# Editing an antibody against a BrnT family toxin

Our target is a bacterial toxin of the BrnT family, with this sequence: MDVYFILNGVTFVWNDEKARINPQNYNGVTFQQATEAFFDPFLVVVDASRNGEARDAVIGLDKRWNLLYVVYIEREKDIIRLISARKATRKEREYYES

Our starting binder is an antibody Fv, a pair of heavy and light variable domains: VH: QVQLQESGPGLVAPSQSLSITCTVSGFSLTKNNVNWVRQPPGKGLEWLGMIGPLGITGYNSALKSRLSISKDNSKSQVFLKMNSLHTDDTARYYCARFSPSGKAYWGQGTTLTVSS VL: DIVLTQSPASLSASVGETVTITCRASGNINNRLAWYQQKQGKSPQLLVYYASNLADGVPSRFSGSGSGTQYSLKINSLQPEDFGSYYCQHYGSMPLTFGGGTKLEIK

Predicted structure:
């Protein structure tokens, strides 16, 4: 089931079951928290393609200054579908700060 | 090497609209943000807004009703539009890329004069 | 929005003196504070990032400090090339804001 969430005029969408499971898999990171990263002034986009699937991820800070790695897909009409979210690794932080 | 270059009209009449272009090289607009900053003569720096890799914009709260920032990723260009100009909008306008690692890249700036 | 209150607005000092400029944030910015120097007619130049890290090529007589909502830039042993304007800027959240600036004049 798709959940729609609007933050700062941007529409996000996600599967409700994936959103429920994500904090269990990734140290409590929620999809609502992940939407905040898209508004980090220093946001960077990286390739997150896997197994032939074309995807991107953002590396950005949430409102509590946790650096997140958020896999997403852009949909029509500037809707952002969240796929997964976790804290950035040390290498990803180094890239973000480079 | 990262470079940003502003170009604009120089002189514009009050009540008209401003359009300034920032042309970038050495980095991709699909991966990085660009910021707009202005400085009136003899005054301080004022952040106007930004556009991120995904096209998400943020604006100075006092000016946001008059500002629009857009970009063309394929041309490596970012556009600042400001409507309903006043003489108080006379300033040097910069585009810049800010990095959290301490690197900041500024264009040389372009001067806008708003006068009859 | 985070407001940065920078003081003093202007400052006169002699070559060889030590000066301190302060920047107070209206909320916690978790050390996401930069200091810029701007000489007349030039683009701003980064001096300090993350409150206390010197940018590449910046002389060691510059130092930044602070945390939470209180931040400072210190310039030891002022040189003639240090006159100009100084700005703090936060980058912890959108919108970004600058302090009002400090004009440093050499006596």

The prefixes H: and L: mark the antibody's heavy and light chains, and residues without a prefix belong to the target. Numbering is sequential along each chain and follows no antibody scheme.

The site is largely hydrophobic. A loop presents Pro41, Phe42 and Leu43, helices supply Phe38, Phe39 and Tyr96, and strands add Val10, Val45, Trp65 and Tyr72, among others. At the start, the second heavy-chain loop covers the region around Phe38, the third reaches Phe42 and the target's C-terminus, and the light chain meets Pro41, Phe42 and Trp65.

Every structure and binding effect here, however plausible, is a computed prediction and has not been measured. We compare each trial with the baseline, the best design up to that point.

## Trial 1

We begin with leucine in place of L:Tyr91, which packs against Phe42. The calculation favors this edit, and it enters the baseline. Leucine keeps the Phe42 contact, while H:Ser101 loses its hold on Glu97 and Ser98. Perhaps a smaller, wholly nonpolar side chain fits better beside the phenyl ring, though the contacts alone do not explain the gain.

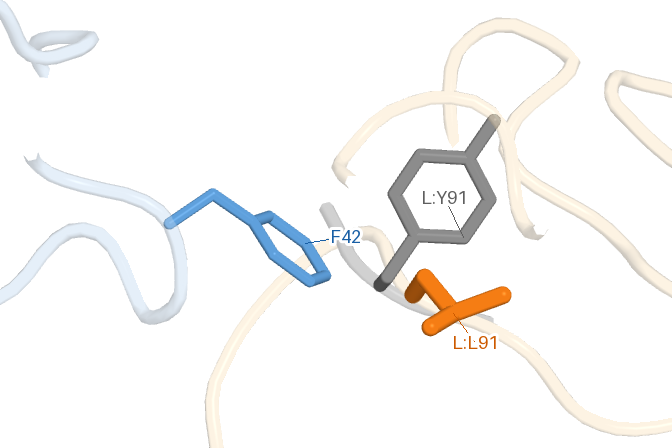
Leucine in place of L:Tyr91 beside Phe42, with the old side chain gray, the new one orange and target residues blue. Throughout, dashed lines are the polar contacts of just the one model drawn; the text counts only contacts that most of the models share.

## Trial 2

Next comes aspartate in place of L:Asn30, a residue lying against Trp65. Predicted affinity is essentially unchanged, so the baseline stands. Aspartate has nearly the same shape and rests on the same ring, and its charge seems to matter little here.

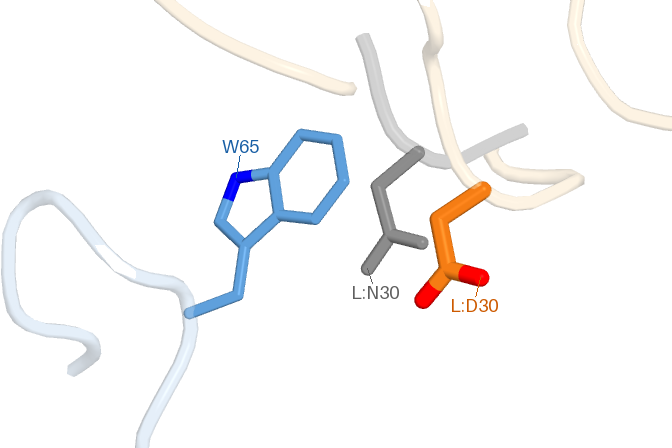
Aspartate in place of L:Asn30, shown with Trp65.

## Trial 3

Now take serine in place of L:Ile29, which only grazes Trp65. The edit is predicted to be harmless but no help, and we keep isoleucine. Serine is just as peripheral. L:Arg32 stops packing on Trp65, which suggests that this particular contact is dispensable.

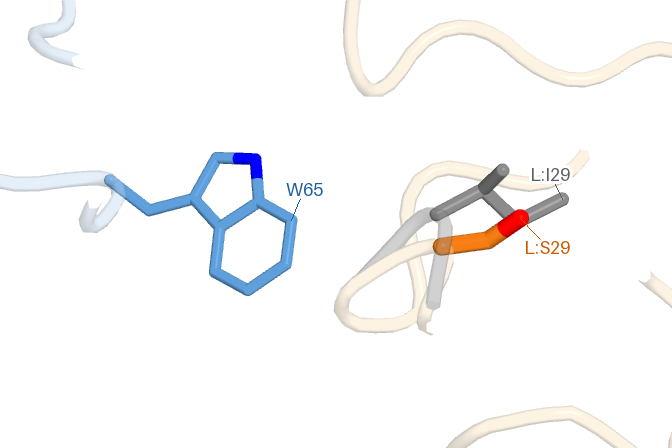
Serine in place of L:Ile29, shown with Trp65.

## Trial 4

Here we pair valine in place of L:Ile29 with leucine in place of L:Asn30. The isoleucine skims Trp65, and the asparagine packs on it. The predicted effect is neutral, and neither edit is kept. Valine makes no lasting target contact, while leucine takes over the packing. A greasier neighbor for the tryptophan apparently earns nothing in this combination.

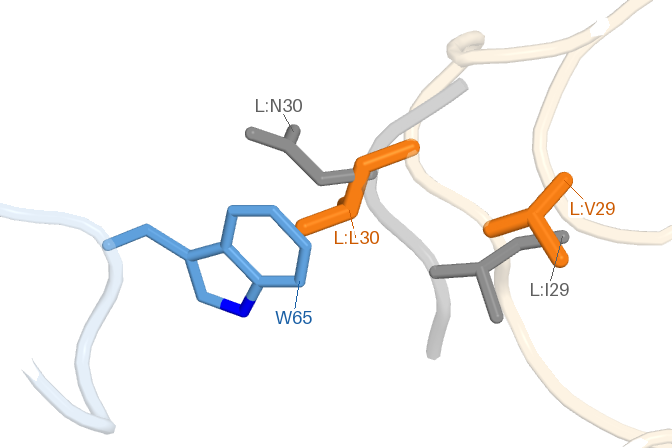
Valine in place of L:Ile29 and leucine in place of L:Asn30, near Trp65.

## Trial 5

In the first heavy-chain loop, we try arginine in place of H:Asn33, which hydrogen-bonds to the backbone of Pro41. Predicted affinity decreases, so asparagine stays. Arginine bonds to the backbone of Phe42 instead and packs against that residue. New contacts need not be better ones: a short, neutral side chain probably suits this spot more than a long, charged one that is costly to bury.

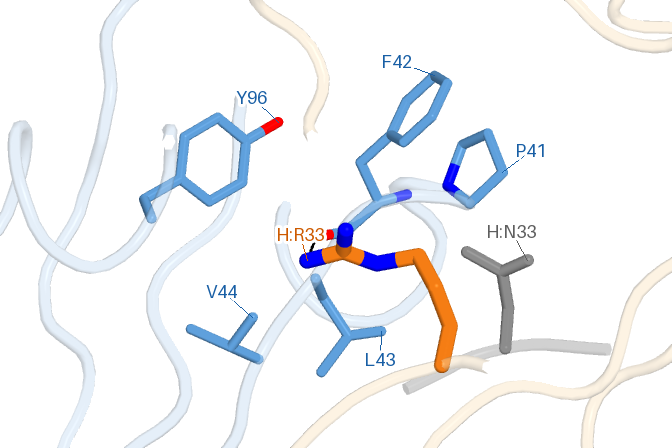
Arginine in place of H:Asn33, with Pro41, Phe42, Leu43, Val44 and Tyr96.

## Trial 6

This trial combines leucine in place of L:Ile29 and glycine in place of L:Ser93. The original residues just brush Trp65 and Pro41, respectively. By the model, the design is about as likely to bind as before, and the baseline holds. Both replacements remain at the fringe, presumably with little to gain or lose.

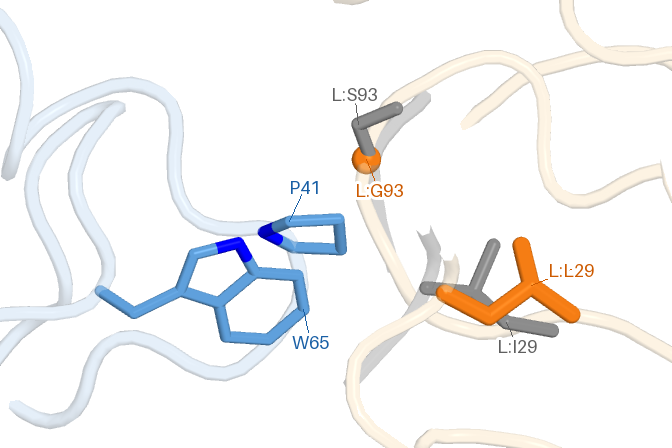
Leucine in place of L:Ile29 and glycine in place of L:Ser93, with Pro41 and Trp65.

## Trial 7

In the third heavy-chain loop, we put aspartate in place of H:Ser99 and lysine in place of H:Ser101. In the baseline, the first serine hardly reaches Phe42, and the second has no stable target contact. Predicted affinity increases, and both edits carry forward.

Aspartate stays marginal, while lysine packs against Glu97, where opposite charges may help. Elsewhere, L:Arg32 gains a salt bridge to Asp40 and packing on Phe42, while H:Pro53 leaves Val45 and L:Met94 leaves Pro41. The interface seems to resettle, and this trial cannot divide the credit between the edits.

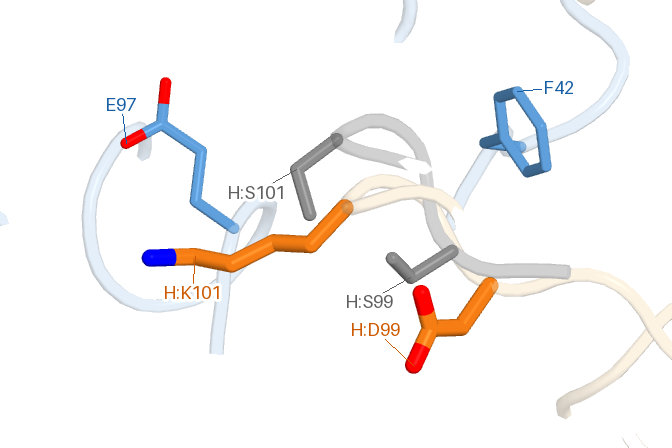
Aspartate in place of H:Ser99 and lysine in place of H:Ser101, with Phe42 and Glu97.

## Trial 8

Consider phenylalanine in place of H:Leu54, together with tyrosine in place of H:Phe98. The leucine sits against Phe38, Val45 and Tyr72, and H:Phe98 against Phe42. The calculation strongly disfavors the pair, and we discard it.

The new phenylalanine keeps Phe38 and Val45 and reaches Leu43, Val58 and Ile80, but gives up Tyr72. The tyrosine still packs on Phe42, although H:Pro100 no longer does. Extra bulk at position 54 or a poorly accommodated hydroxyl at 98 could be responsible. Either way, touching more hydrophobic surface does not guarantee a better fit.

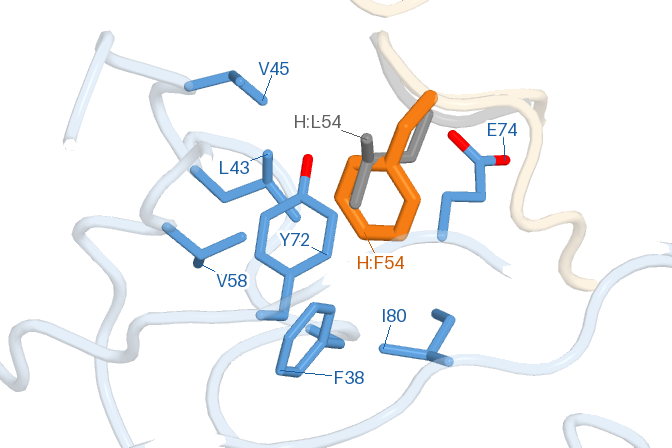
Phenylalanine in place of H:Leu54, among Phe38, Leu43, Val45, Val58, Tyr72 and Ile80.

## Trial 9

Now we have asparagine in place of H:Pro53 and valine in place of L:Leu96. The proline packs on Leu43, and the leucine on Pro41. The predicted effect is strongly negative, so both original residues remain.

Asparagine makes only glancing contact with Leu43 and Val45, and H:Leu54 picks up Leu43. Valine still meets Pro41. Trading a rigid, nonpolar ring for a polar amide may spoil both loop shape and packing, but the shorter valine could share the blame.

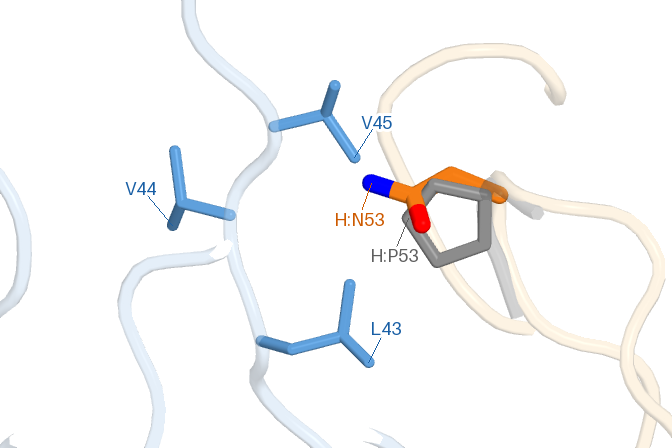
Asparagine in place of H:Pro53, with Leu43, Val44 and Val45.

## Trial 10

We turn to leucine in place of H:Ile56, which rests on Val10 and Phe39. This edit is predicted to be harmful and is dropped. Leucine keeps Val10 but loses Phe39. Farther away, L:Arg32 loses its interactions with Asp40, Phe42 and Tyr96, and new packing by H:Leu54 on Leu43 and L:Met94 on Pro41 does not compensate. Since the two side chains are isomers, the likely issue is shape: isoleucine branches closer to the backbone.

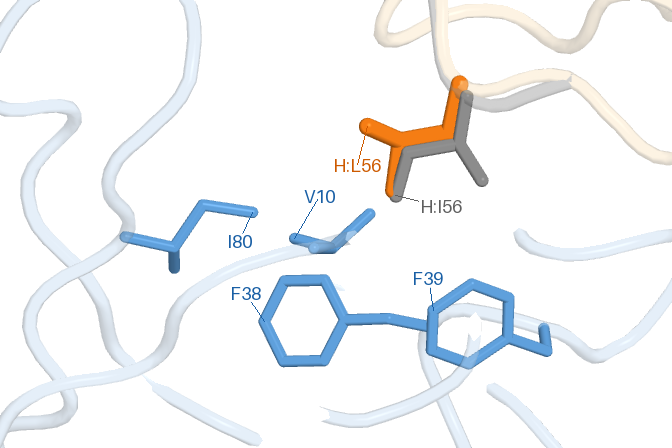
Leucine in place of H:Ile56, with Val10, Phe38, Phe39 and Ile80.

## Trial 11

Next is serine in place of H:Asp99, restoring the starting residue at a position that scarcely meets Phe42. By the model, this design is less likely to bind, so aspartate stays. Serine is equally marginal, and L:Met94 regains Pro41. This isolates a contribution from aspartate, at least alongside H:Lys101. Direct contacts do not explain it; the carboxylate may help organize the loop.

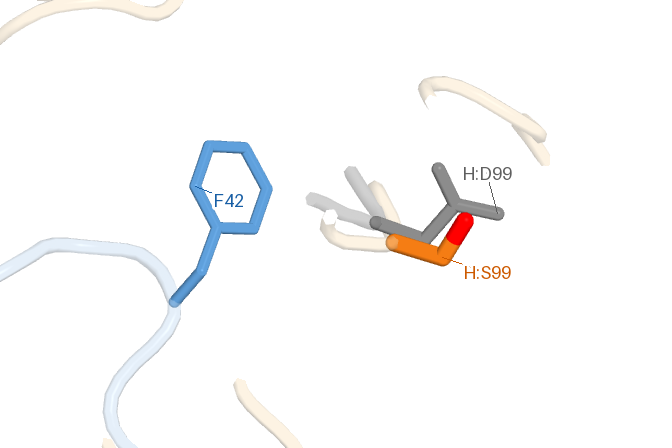
Serine in place of H:Asp99, shown with Phe42.

## Trial 12

Here we put lysine in place of H:Pro100 and aspartate in place of L:Ser93. The proline packs on Phe42 and Tyr96, while the serine lightly touches Pro41. The predicted effect is positive, and both edits join the baseline.

Lysine retains the aromatic contacts and adds a hydrogen bond to the backbone of Tyr96. Aspartate merely brushes Phe39 and Pro41. L:Met94 returns to Pro41, while H:Phe98 and L:Arg32 release Phe42, and the Asp40 salt bridge disappears. Lysine's nonpolar stem and polar tip offer an appealing explanation, but neither edit is tested alone.

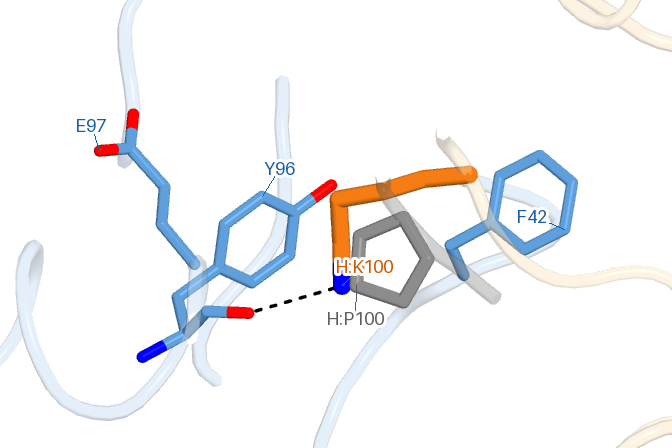
Lysine in place of H:Pro100, with Phe42, Tyr96 and Glu97.

## Trial 13

We now try asparagine in place of H:Gly52 and phenylalanine in place of L:Met94. The glycine has no persistent target contact, and the methionine packs on Phe39 and Pro41. The pair is disfavored by the calculation and set aside.

Asparagine grazes Phe38 and Leu43, H:Leu54 gains Val58, and phenylalanine keeps Pro41 but loses Phe39. Crowding where glycine leaves room, or the lost packing, might account for the result.

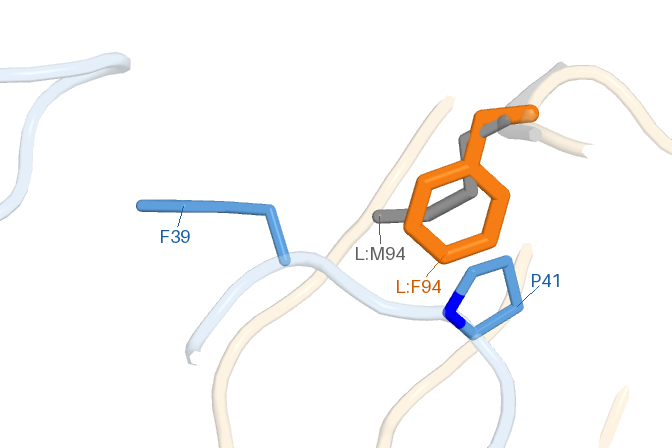
Phenylalanine in place of L:Met94, with Phe39 and Pro41.

## Trial 14

What about tyrosine in place of L:Gly92, which has only a faint contact with Trp65? Predicted affinity stays about level, and glycine remains. Tyrosine both packs on Trp65 and hydrogen-bonds to it, but L:Met94 loses Phe39 and L:Leu96 loses Pro41. Gains on one side may be cancelled by losses on the other.

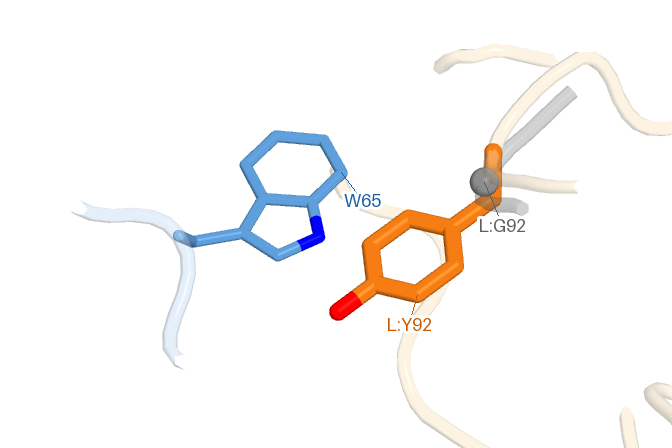
Tyrosine in place of L:Gly92, shown with Trp65.

## Trial 15

This time we put phenylalanine in place of both L:Gly92, which skims Trp65, and L:Met94, which lies on Phe39 and Pro41. The calculation has no clear preference, so the baseline is unchanged.

The ring at 92 packs on Trp65, the ring at 94 holds only Pro41, and H:Asn33 loses its hydrogen bond. This may be another even trade. Tolerance of L:Phe94 here casts suspicion on H:Asn52 in trial 13, although L:Phe92 could be masking a cost.

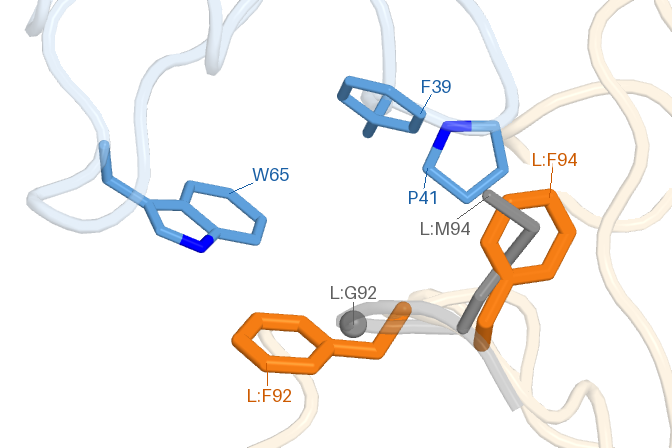
Phenylalanine in place of L:Gly92 and L:Met94, with Phe39, Pro41 and Trp65.

## Trial 16

Take glutamine in place of H:Asp99, along with phenylalanine in place of L:Gly92. The original residues lie at the margins of Phe42 and Trp65, respectively. Predicted affinity falls, and we keep neither edit.

Glutamine remains marginal and phenylalanine packs on Trp65. H:Lys101 gains packing and a backbone hydrogen bond with Glu97, while L:Met94 loses Pro41. Given trial 11, removing the aspartate is the likelier cause, though this pair cannot prove it.

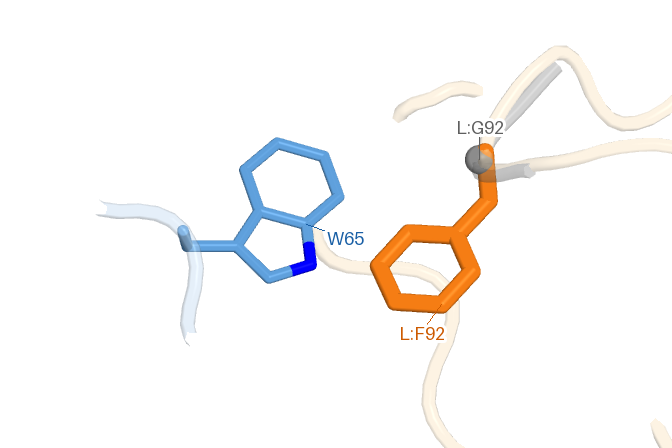
Phenylalanine in place of L:Gly92, shown with Trp65.

## Trial 17

We revisit leucine in place of L:Ile29, now by itself, where isoleucine just reaches Trp65. The predicted effect is negligible, and the baseline stands. Leucine touches the ring just as lightly, consistent with a position that contributes little to the interface.

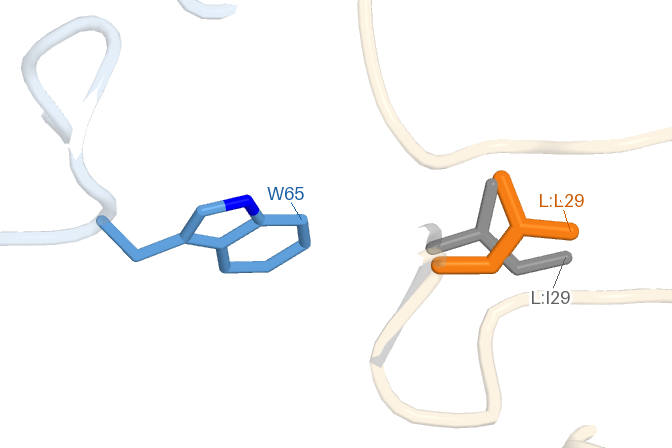
Leucine in place of L:Ile29, shown with Trp65.

## What the target wants

The best design overall comes from trial 12, with this sequence: VH: QVQLQESGPGLVAPSQSLSITCTVSGFSLTKNNVNWVRQPPGKGLEWLGMIGPLGITGYNSALKSRLSISKDNSKSQVFLKMNSLHTDDTARYYCARFDKKGKAYWGQGTTLTVSS VL: DIVLTQSPASLSASVGETVTITCRASGNINNRLAWYQQKQGKSPQLLVYYASNLADGVPSRFSGSGSGTQYSLKINSLQPEDFGSYYCQHLGDMPLTFGGGTKLEIK

It carries L:Leu91, L:Asp93, H:Asp99, H:Lys100 and H:Lys101. The calculation favors it over the start by a large margin and is confident in its interface.

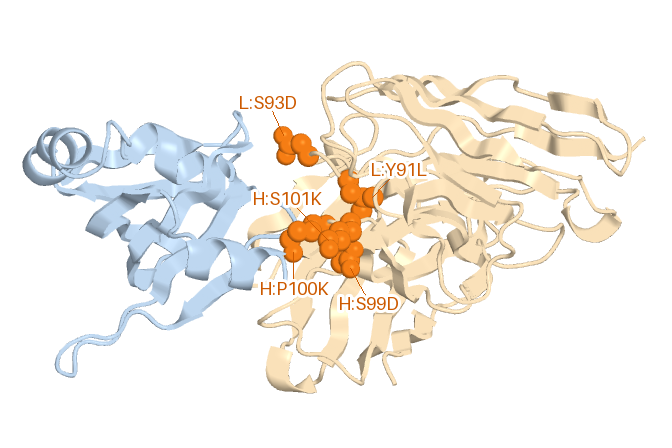
The whole final complex, with the target pale blue, the binder pale orange and side chains that differ from the start as orange spheres.

The predictions favor closely fitted nonpolar side chains over the hydrophobic patch: H:Pro53 on Leu43, H:Leu54 on Phe38, Val45 and Tyr72, and the branched H:Ile56 on Val10, Phe38 and Phe39. Pro41 is surrounded by H:Met50, L:Met94 and L:Leu96, with the short, neutral H:Asn33 bonding to its backbone. Against Phe42, leucine is preferred to tyrosine at L:91.

In the third heavy-chain loop, the model prefers aspartate at H:99 despite its slight contact. H:Lys100 supplies packing on Phe42 and Tyr96 plus a backbone hydrogen bond, though its individual benefit is unresolved, as are those of H:Lys101 and L:Asp93. Near Trp65, L:29, L:30 and L:92 tolerate varied side chains with no predicted gain.

The predictions argue against arginine at H:33, leucine at H:56 and losing H:Asp99. Less certainly, because the edits come in pairs, they discourage larger side chains at H:52, H:54 and H:98, a polar one at H:53 and a shorter one at L:96. Above all, they favor preserving the fit from Phe38 to Leu43 over simply adding contacts.